User: A phenylalanine on a helix marks this site on ThiS, a thiamine biosynthesis protein from Campylobacter. The binder is an antibody Fv.

Target: MVEIKVNGEILHFNISLSVSELLEFKNFKTERIAVELDGKILKKSFWNSTKITNGQIYEIVELVGGG

Starting Fv: VH: QVQLQQPGAEVVKPGASVRLSCKASGYTFTSYTMNWVKQRPGQGLEWIGNINPRNGKINHNEKFKSKATLTADTSSSTAYMQLSSLTSDDSAVYYCARDSDSGLGMDYWGQGTTLTVSS VL: DVQMTQSPASLSVSVGETVTITCRASENIGFLLAWYQQKQGKSPQLLVYATKYLAAGVPSRFSGSGSGTQYSLKINSLQSEDFGSYYCQHVTENTRTFGSGTKLEIK

Predicted complex (target, then binder):
């Protein structure tokens, strides 16, 4: 059982997920997303290879275009 | 030991509102999102929406957004769904179902409340 | 929203046979698919989550697979208690969409 925090909300998973899979579950409406893991930007090239582990803190922001 | 208790039946008149209840026991109510599901006689399952009892966050199937109002009472460990402006199309079995630990499925279901909307 | 279509709509099979039920999504849903069984007059029960993981207590004769837009539930060596309706479901944090259902009848 893995517990993480995403945008202040606690999430639990009983299977191994990548960051990409976490983002699919969150079901964001746009493809332009920035991910911060434990205070540091996580580049998109690492999303598939980065696994969710217990105690991680994510801040995930949808990047809206200039209007 | 996880149980979701629902009344067996409700009979109401067209145009009225009804509040269906789902009383949870055997687990920490605020730790799991509660879902509501509709099934008309002889037909498939439709997800209505869910509510997170910890923070009150609600998600709806768009089809039911104006029909169903979801609430949760943490002091009684009870989830509620109010259905408004009832018509015969609302006659169905309504289930509550708890999210699994990961939220990747709904692992415990109530026995369902049979709602009959009859003039 | 994602649309979920199951096939076949109904199927008659004998005990001991192997059955495959399919589910198609209108767009790529990745690993986010669950399967439920509903026996006549009963509440649905979770069988499979995240495409391939069996829920607690589910016999190993059930297995799920798939990716992208096509998913399958397989039942090896069908037992008489397996008849009923089967539903796939796309599952995200904020949306849940059931498939159209497959009724499994035992000859």
């Amino acid at each position: 059982m893995v517990e993480i925090k995403v945008n202040g909300e606690i999430l639990h998973f009983n299977i191994s997920l990548s960051v990409s899979e976490l983002l699919e579950f969150k079901n964001f409406k746009t493809e332009r997303i920035a991910v911060e893991l434990d205070g540091k930007i996580l580049k998109k090239s690492f999303w598939n290879s980065t696994k969710i582990t217990n105690g991680q803190i994510y801040e995930i922001v949808e990047l809206v275009g200039g209007g | 030991q996880v149980q979701l208790q629902q009344p067996g039946a409700e009979v109401v008149k067209p145009g009225a509102s009804v509040r269906l209840s789902c009383k949870a026991s055997g687990y920490t109510f605020t730790s799991y999102t509660m879902n509501w599901v509709k099934q008309r006689p002889g037909q498939g399952l439709e997800w209505i929406g869910n509510i997170n009892p910890r923070n009150g966050k609600i998600n709806h199937n768009e089809k039911f957004k104006s029909k169903a109002t979801l609430t949760a009472d943490t002091s009684s460990s009870t989830a509620y769904m109010q259905l408004s402006s009832l018509t015969s199309d609302d006659s169905a079995v309504y289930y509550c179902a708890r999210d699994s630990d990961s939220g990747l499925g709904m692992d415990y279901w109530g026995q369902g409340t049979t709602l009959t909307v009859s003039s | 929203d994602v649309q979920m279509t199951q096939s076949p709509a109904s199927l008659s099979v004998s005990v001991g046979e192997t059955v495959t039920i399919t589910c198609r999504a209108s767009e790529n849903i990745g690993f986010l698919l669950a399967w439920y069984q509903q026996k006549q007059g009963k509440s649905p029960q979770l069988l499979v989550y995240a495409t391939k993981y069996l829920a607690a207590g589910v016999p190993s004769r059930f297995s799920g697979s798939g990716s992208g837009t096509q998913y399958s539930l397989k039942i090896n060596s069908l037992q008489s208690e397996d008849f009923g309706s089967y539903y796939c479901q796309h599952v995200t944090e904020n949306t849940r969409t059931f498939g159209s259902g497959t009724k499994l009848e035992i000859k």

How should I read the comparisons?

Model: All structures and outcomes here are computed, and none comes from an assay. Each variant is compared with the reference, the best design so far. Numbering is sequential along each chain. Binder residues carry VH or VL, and the rest are the target's.

User: VL L32 in CDR-L1 packs against E24 and F25. Is VL L32M beneficial, detrimental or neutral?

Model: Strongly detrimental, as predicted. Methionine keeps F25 but loses E24, so branched leucine may fit this helix better.

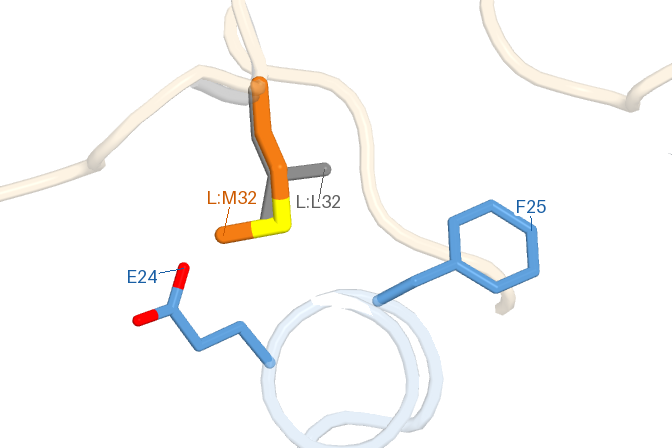
VL L32M beside E24 and F25, with the old side chain gray, the new one orange and target residues blue. The close-ups each come from a single predicted structure, whose polar contacts are dashed; the text goes by what most predictions agree on, which may be fewer bonds.

User: VH G103 grazes F25, while VL E93 packs on F25 and K26, bonds to the F25 backbone and salt-bridges K26. Would VH G103D with VL E93G strengthen binding?

Model: No, predicted binding weakens sharply, and no reliable pose emerges. Losing the salt bridge or putting charge beside F25 could each be responsible.

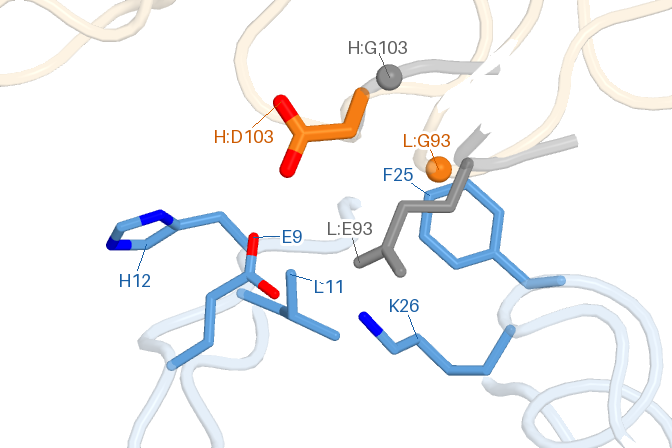
VL E93G and VH G103D near F25 and K26.

User: In CDR-L3, VL T92 packs on N27 and VL N94 hydrogen-bonds to it. Is VL T92S with VL N94T an improvement?

Model: No, a large predicted step backward. Both new residues hydrogen-bond to N27, but the packing at VL 92 disappears, which may matter more.

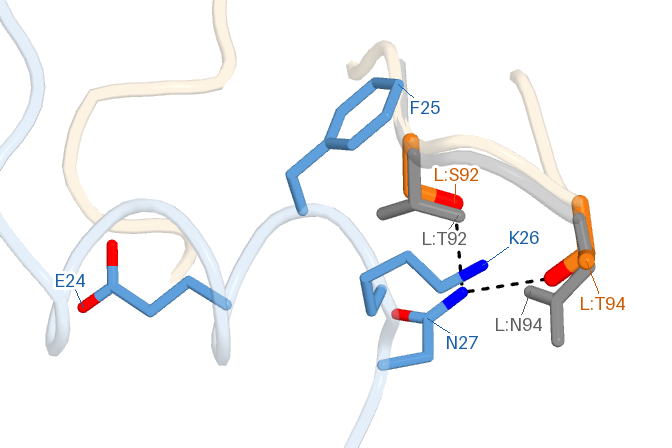
VL T92S and VL N94T near K26 and N27.

User: VH S102 rests on F13, and VL T92 on N27. Which label fits VH S102D with VL T92E?

Model: Detrimental, by prediction. The aspartate adds a hydrogen bond to the N14 backbone and the glutamate one to N27. However, VL Y49 and VL N94 lose their bonds to those same residues, so the gains may be mere trades.

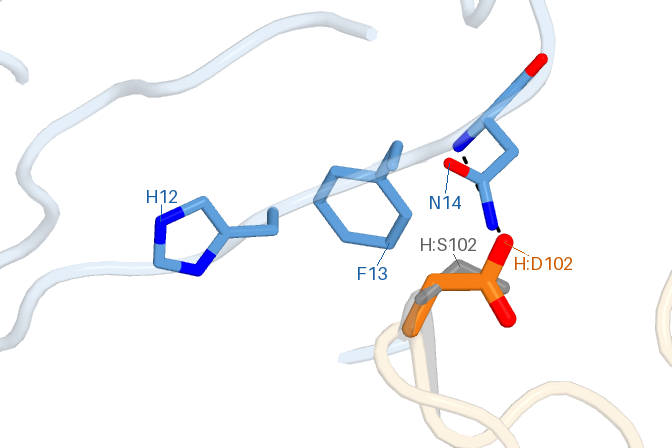
VH S102D with H12, F13 and N14.

User: VL L32 touches E24 and F25, and VL Y53 touches I15. Would VL L32Y with VL Y53F bind more strongly?

Model: No, it is predicted to bind far more weakly, with no trustworthy pose. Tyrosine may crowd the helix, though the lost hydroxyl at VL 53 could contribute.

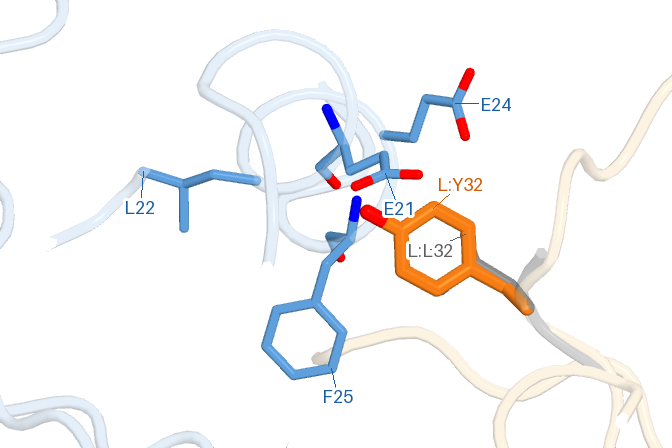
VL L32Y near E24 and F25, overlaid on the reference pose.

User: Does VL L32Y, at that same helix contact, improve on the reference when paired with VH S102P, which replaces the serine against F13?

Model: No, the prediction is a large setback, again without a dependable pose. The shared tyrosine is suspect, but proline could also distort CDR-H3.

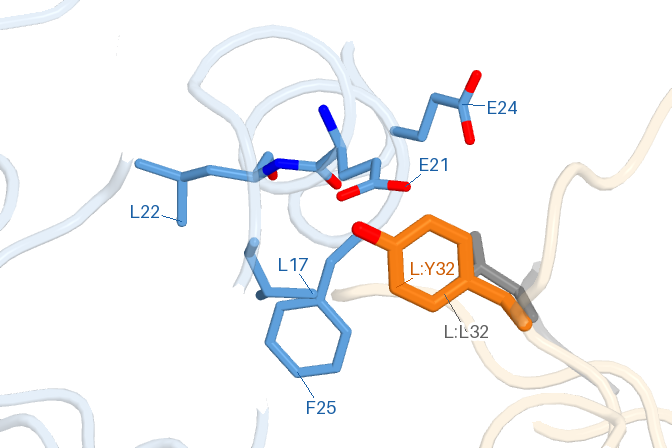
VL L32Y near E21, E24 and F25, superposed on the reference pose.

User: Framework residue VL Y49 packs on and hydrogen-bonds to N14, while VL T95 grazes N27. How would you label VL Y49L with VL T95V?

Model: Detrimental in the prediction. Leucine only brushes I15, and valine stays marginal at N27. Losing the tyrosine's hold on N14 is the likelier cause.

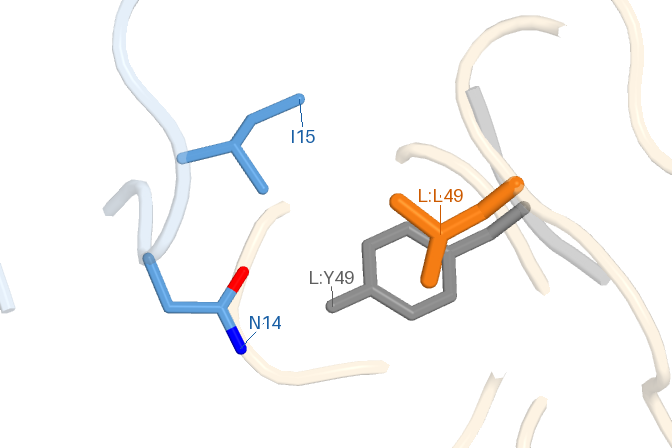
VL Y49L beside N14 and I15.

User: Would VL T92Q alone, replacing the threonine against N27, strengthen binding?

Model: No, computed binding is much weaker. Glutamine still packs on N27 and adds hydrogen bonds to it and the E24 backbone, so the contacts do not explain the drop.

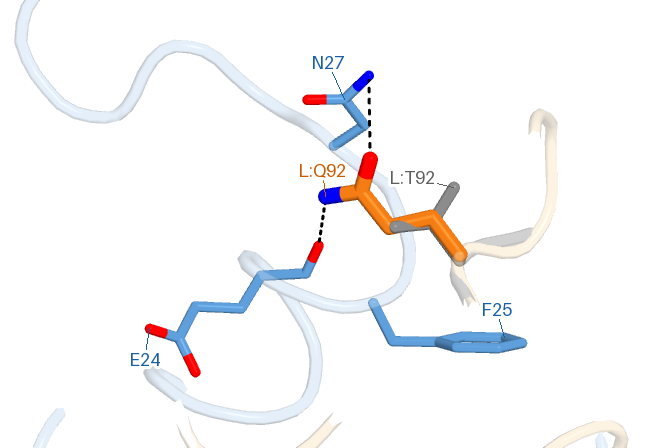
VL T92Q with E24, F25 and N27.

User: VH N55 in CDR-H2 lightly touches E9. Is VH N55D an improvement?

Model: No, a predicted step backward. Aspartate makes no lasting target contact, and its negative charge probably repels E9.

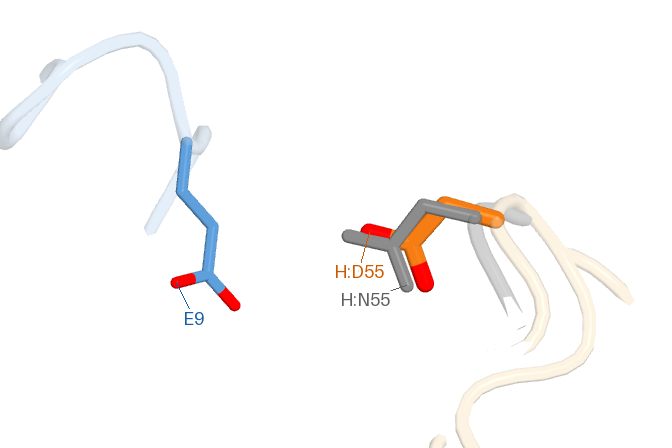
VH N55D near E9.

User: VH G103 skims F25, and VL Y49 holds N14. What label suits VH G103D with VL Y49W?

Model: Predicted to be strongly detrimental. Aspartate packs on F25, while tryptophan covers N14 and I15 without the tyrosine's hydrogen bond. Burying charge against an aromatic ring may be costly, but neither mutation is isolated.

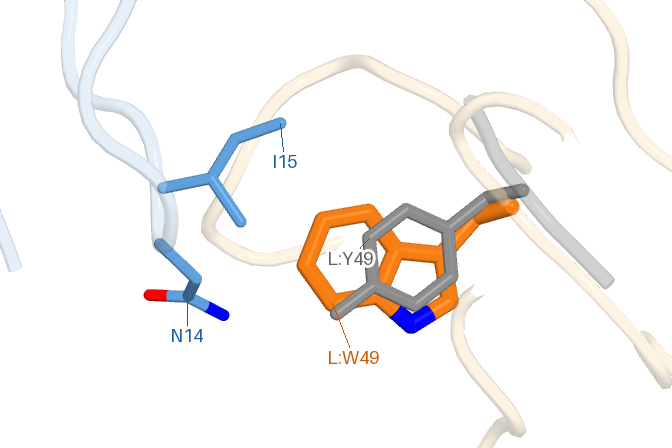
VL Y49W against N14 and I15.

User: VH T33 in CDR-H1 makes no stable target contact. Would VH T33W make binding stronger?

Model: No, predicted binding stays about the same, so the mutation is not kept. VH S102 gains a bond to the N14 backbone, but tryptophan makes no stable contact either, which probably explains the small effect.

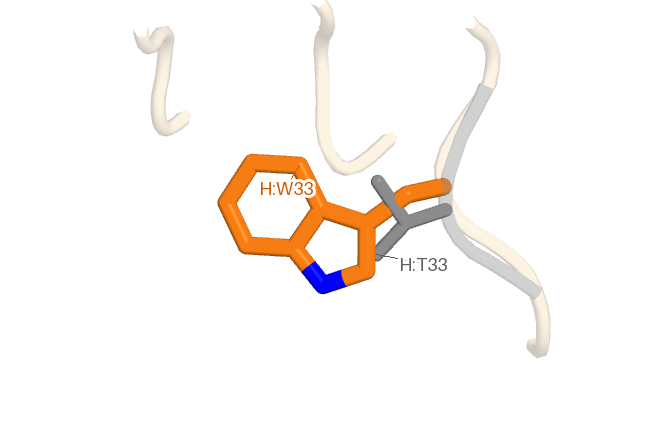
VH T33W, with no target residue close enough to draw.

User: VL Y49 meets N14, and VL T92 meets N27. Is VL Y49L with VL T92Y an improvement?

Model: No, it is predicted to fall far behind, and its pose is uncertain. Both positions have changed in other weaker variants, so either could be responsible.

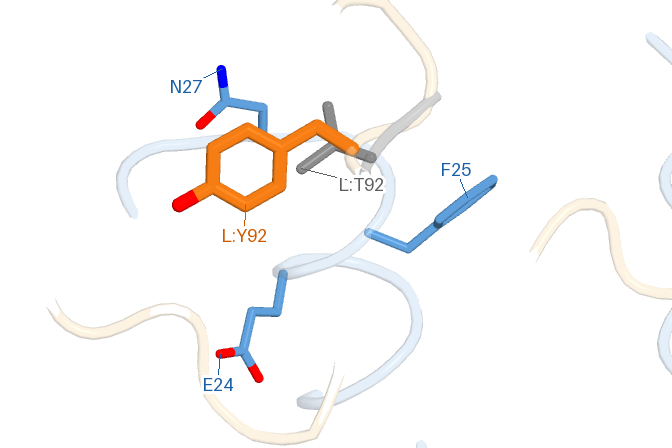
VL T92Y near E24, F25 and N27.

User: VH S31 has no persistent target contact, and VL E93 engages F25 and K26 while lying near E9. Which label fits VH S31K with VL E93D?

Model: Beneficial, as predicted, and this variant becomes the reference. VH K31 packs on H12 and hydrogen-bonds to it through its own backbone. VL D93 keeps the glutamate's contacts, including the salt bridge. VH N52 also gains a bond to E9, and VL Y49 packs on I15. The added grip on the target's strand may help, though the credit cannot be divided.

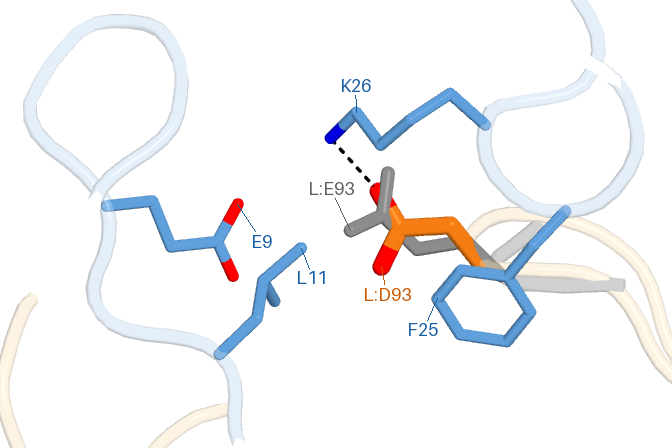
VL E93D with E9, F25 and K26.

User: VL Y49 now lies against I15, and VL D93 against F25 and K26. Would VL Y49N with VL D93E strengthen binding?

Model: No, modelled binding weakens greatly. Asparagine only grazes N14, and VH K31 loses its packing on H12. Glutamate keeps the aspartate's contacts, so the missing aromatic ring seems the likelier cause.

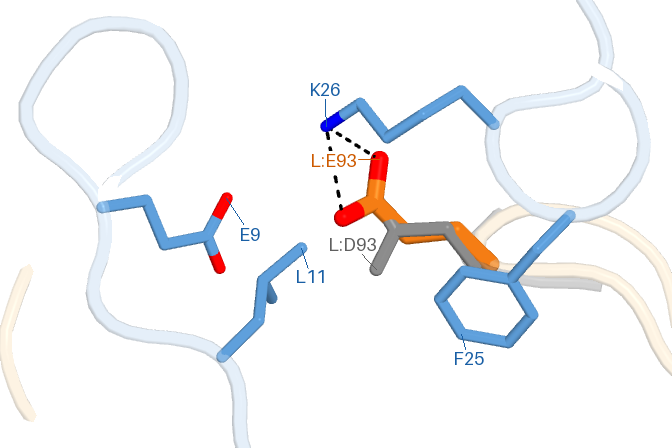
VL D93E with E9, F25 and K26.

User: VH S100 in CDR-H3 just brushes H12. Is VH S100L an improvement?

Model: Yes, a predicted improvement, and it is kept. Leucine packs on N14. Neighboring VH D101 leaves M1 to pack on H12 and F13 and bond to the N14 backbone. The larger side chain may settle the loop against the strand.

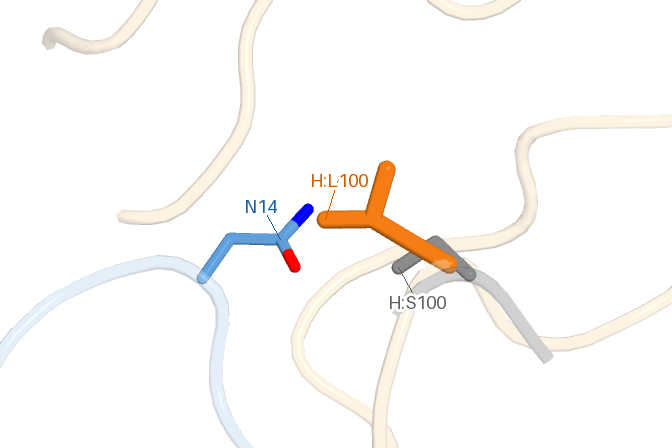
VH S100L beside N14.

User: Which design is best overall?

Model: The one carrying VH S31K, VH S100L and VL E93D. It is predicted to be far better than the start, with a confidently modelled interface.

Final Fv: VH: QVQLQQPGAEVVKPGASVRLSCKASGYTFTKYTMNWVKQRPGQGLEWIGNINPRNGKINHNEKFKSKATLTADTSSSTAYMQLSSLTSDDSAVYYCARDLDSGLGMDYWGQGTTLTVSS VL: DVQMTQSPASLSVSVGETVTITCRASENIGFLLAWYQQKQGKSPQLLVYATKYLAAGVPSRFSGSGSGTQYSLKINSLQSEDFGSYYCQHVTDNTRTFGSGTKLEIK

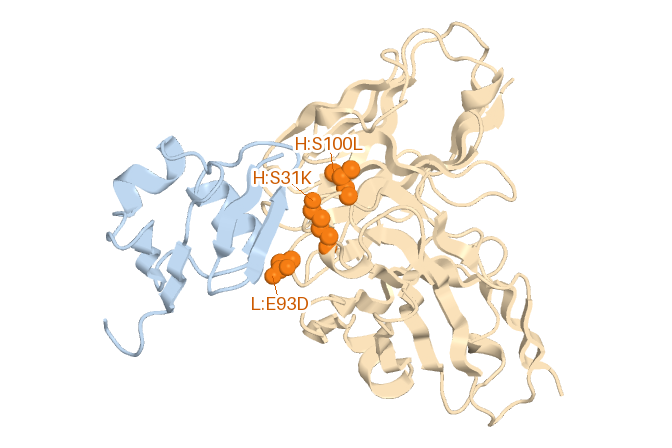
The final complex, with the target pale blue, the binder pale orange and mutated side chains as orange spheres.

User: What does this target want from a binder?

Model: The predictions favor hydrophobic cover for F25 and its surroundings, from leucines at VL 32 and VH 104 and phenylalanine at VL 31. They favor tyrosines at VL 49 and VL 53 by I15, an acid at VL 93 for K26, and lysine at VH 57 for E9. N27 is best served here by VL T92 and VL N94. Along H12 to N14, the favored arrangement has VH K31 and VH L100 packing while VH D101 and VH S102 bond to the target's backbone.

They disfavor methionine at VL 32, glutamine at VL 92 and aspartate at VH 55. Evidence from paired mutations also cautions against tyrosine at VL 32, replacing VL Y49 and charging VH 103. Extra hydrogen bonds alone do not ensure stronger predicted binding.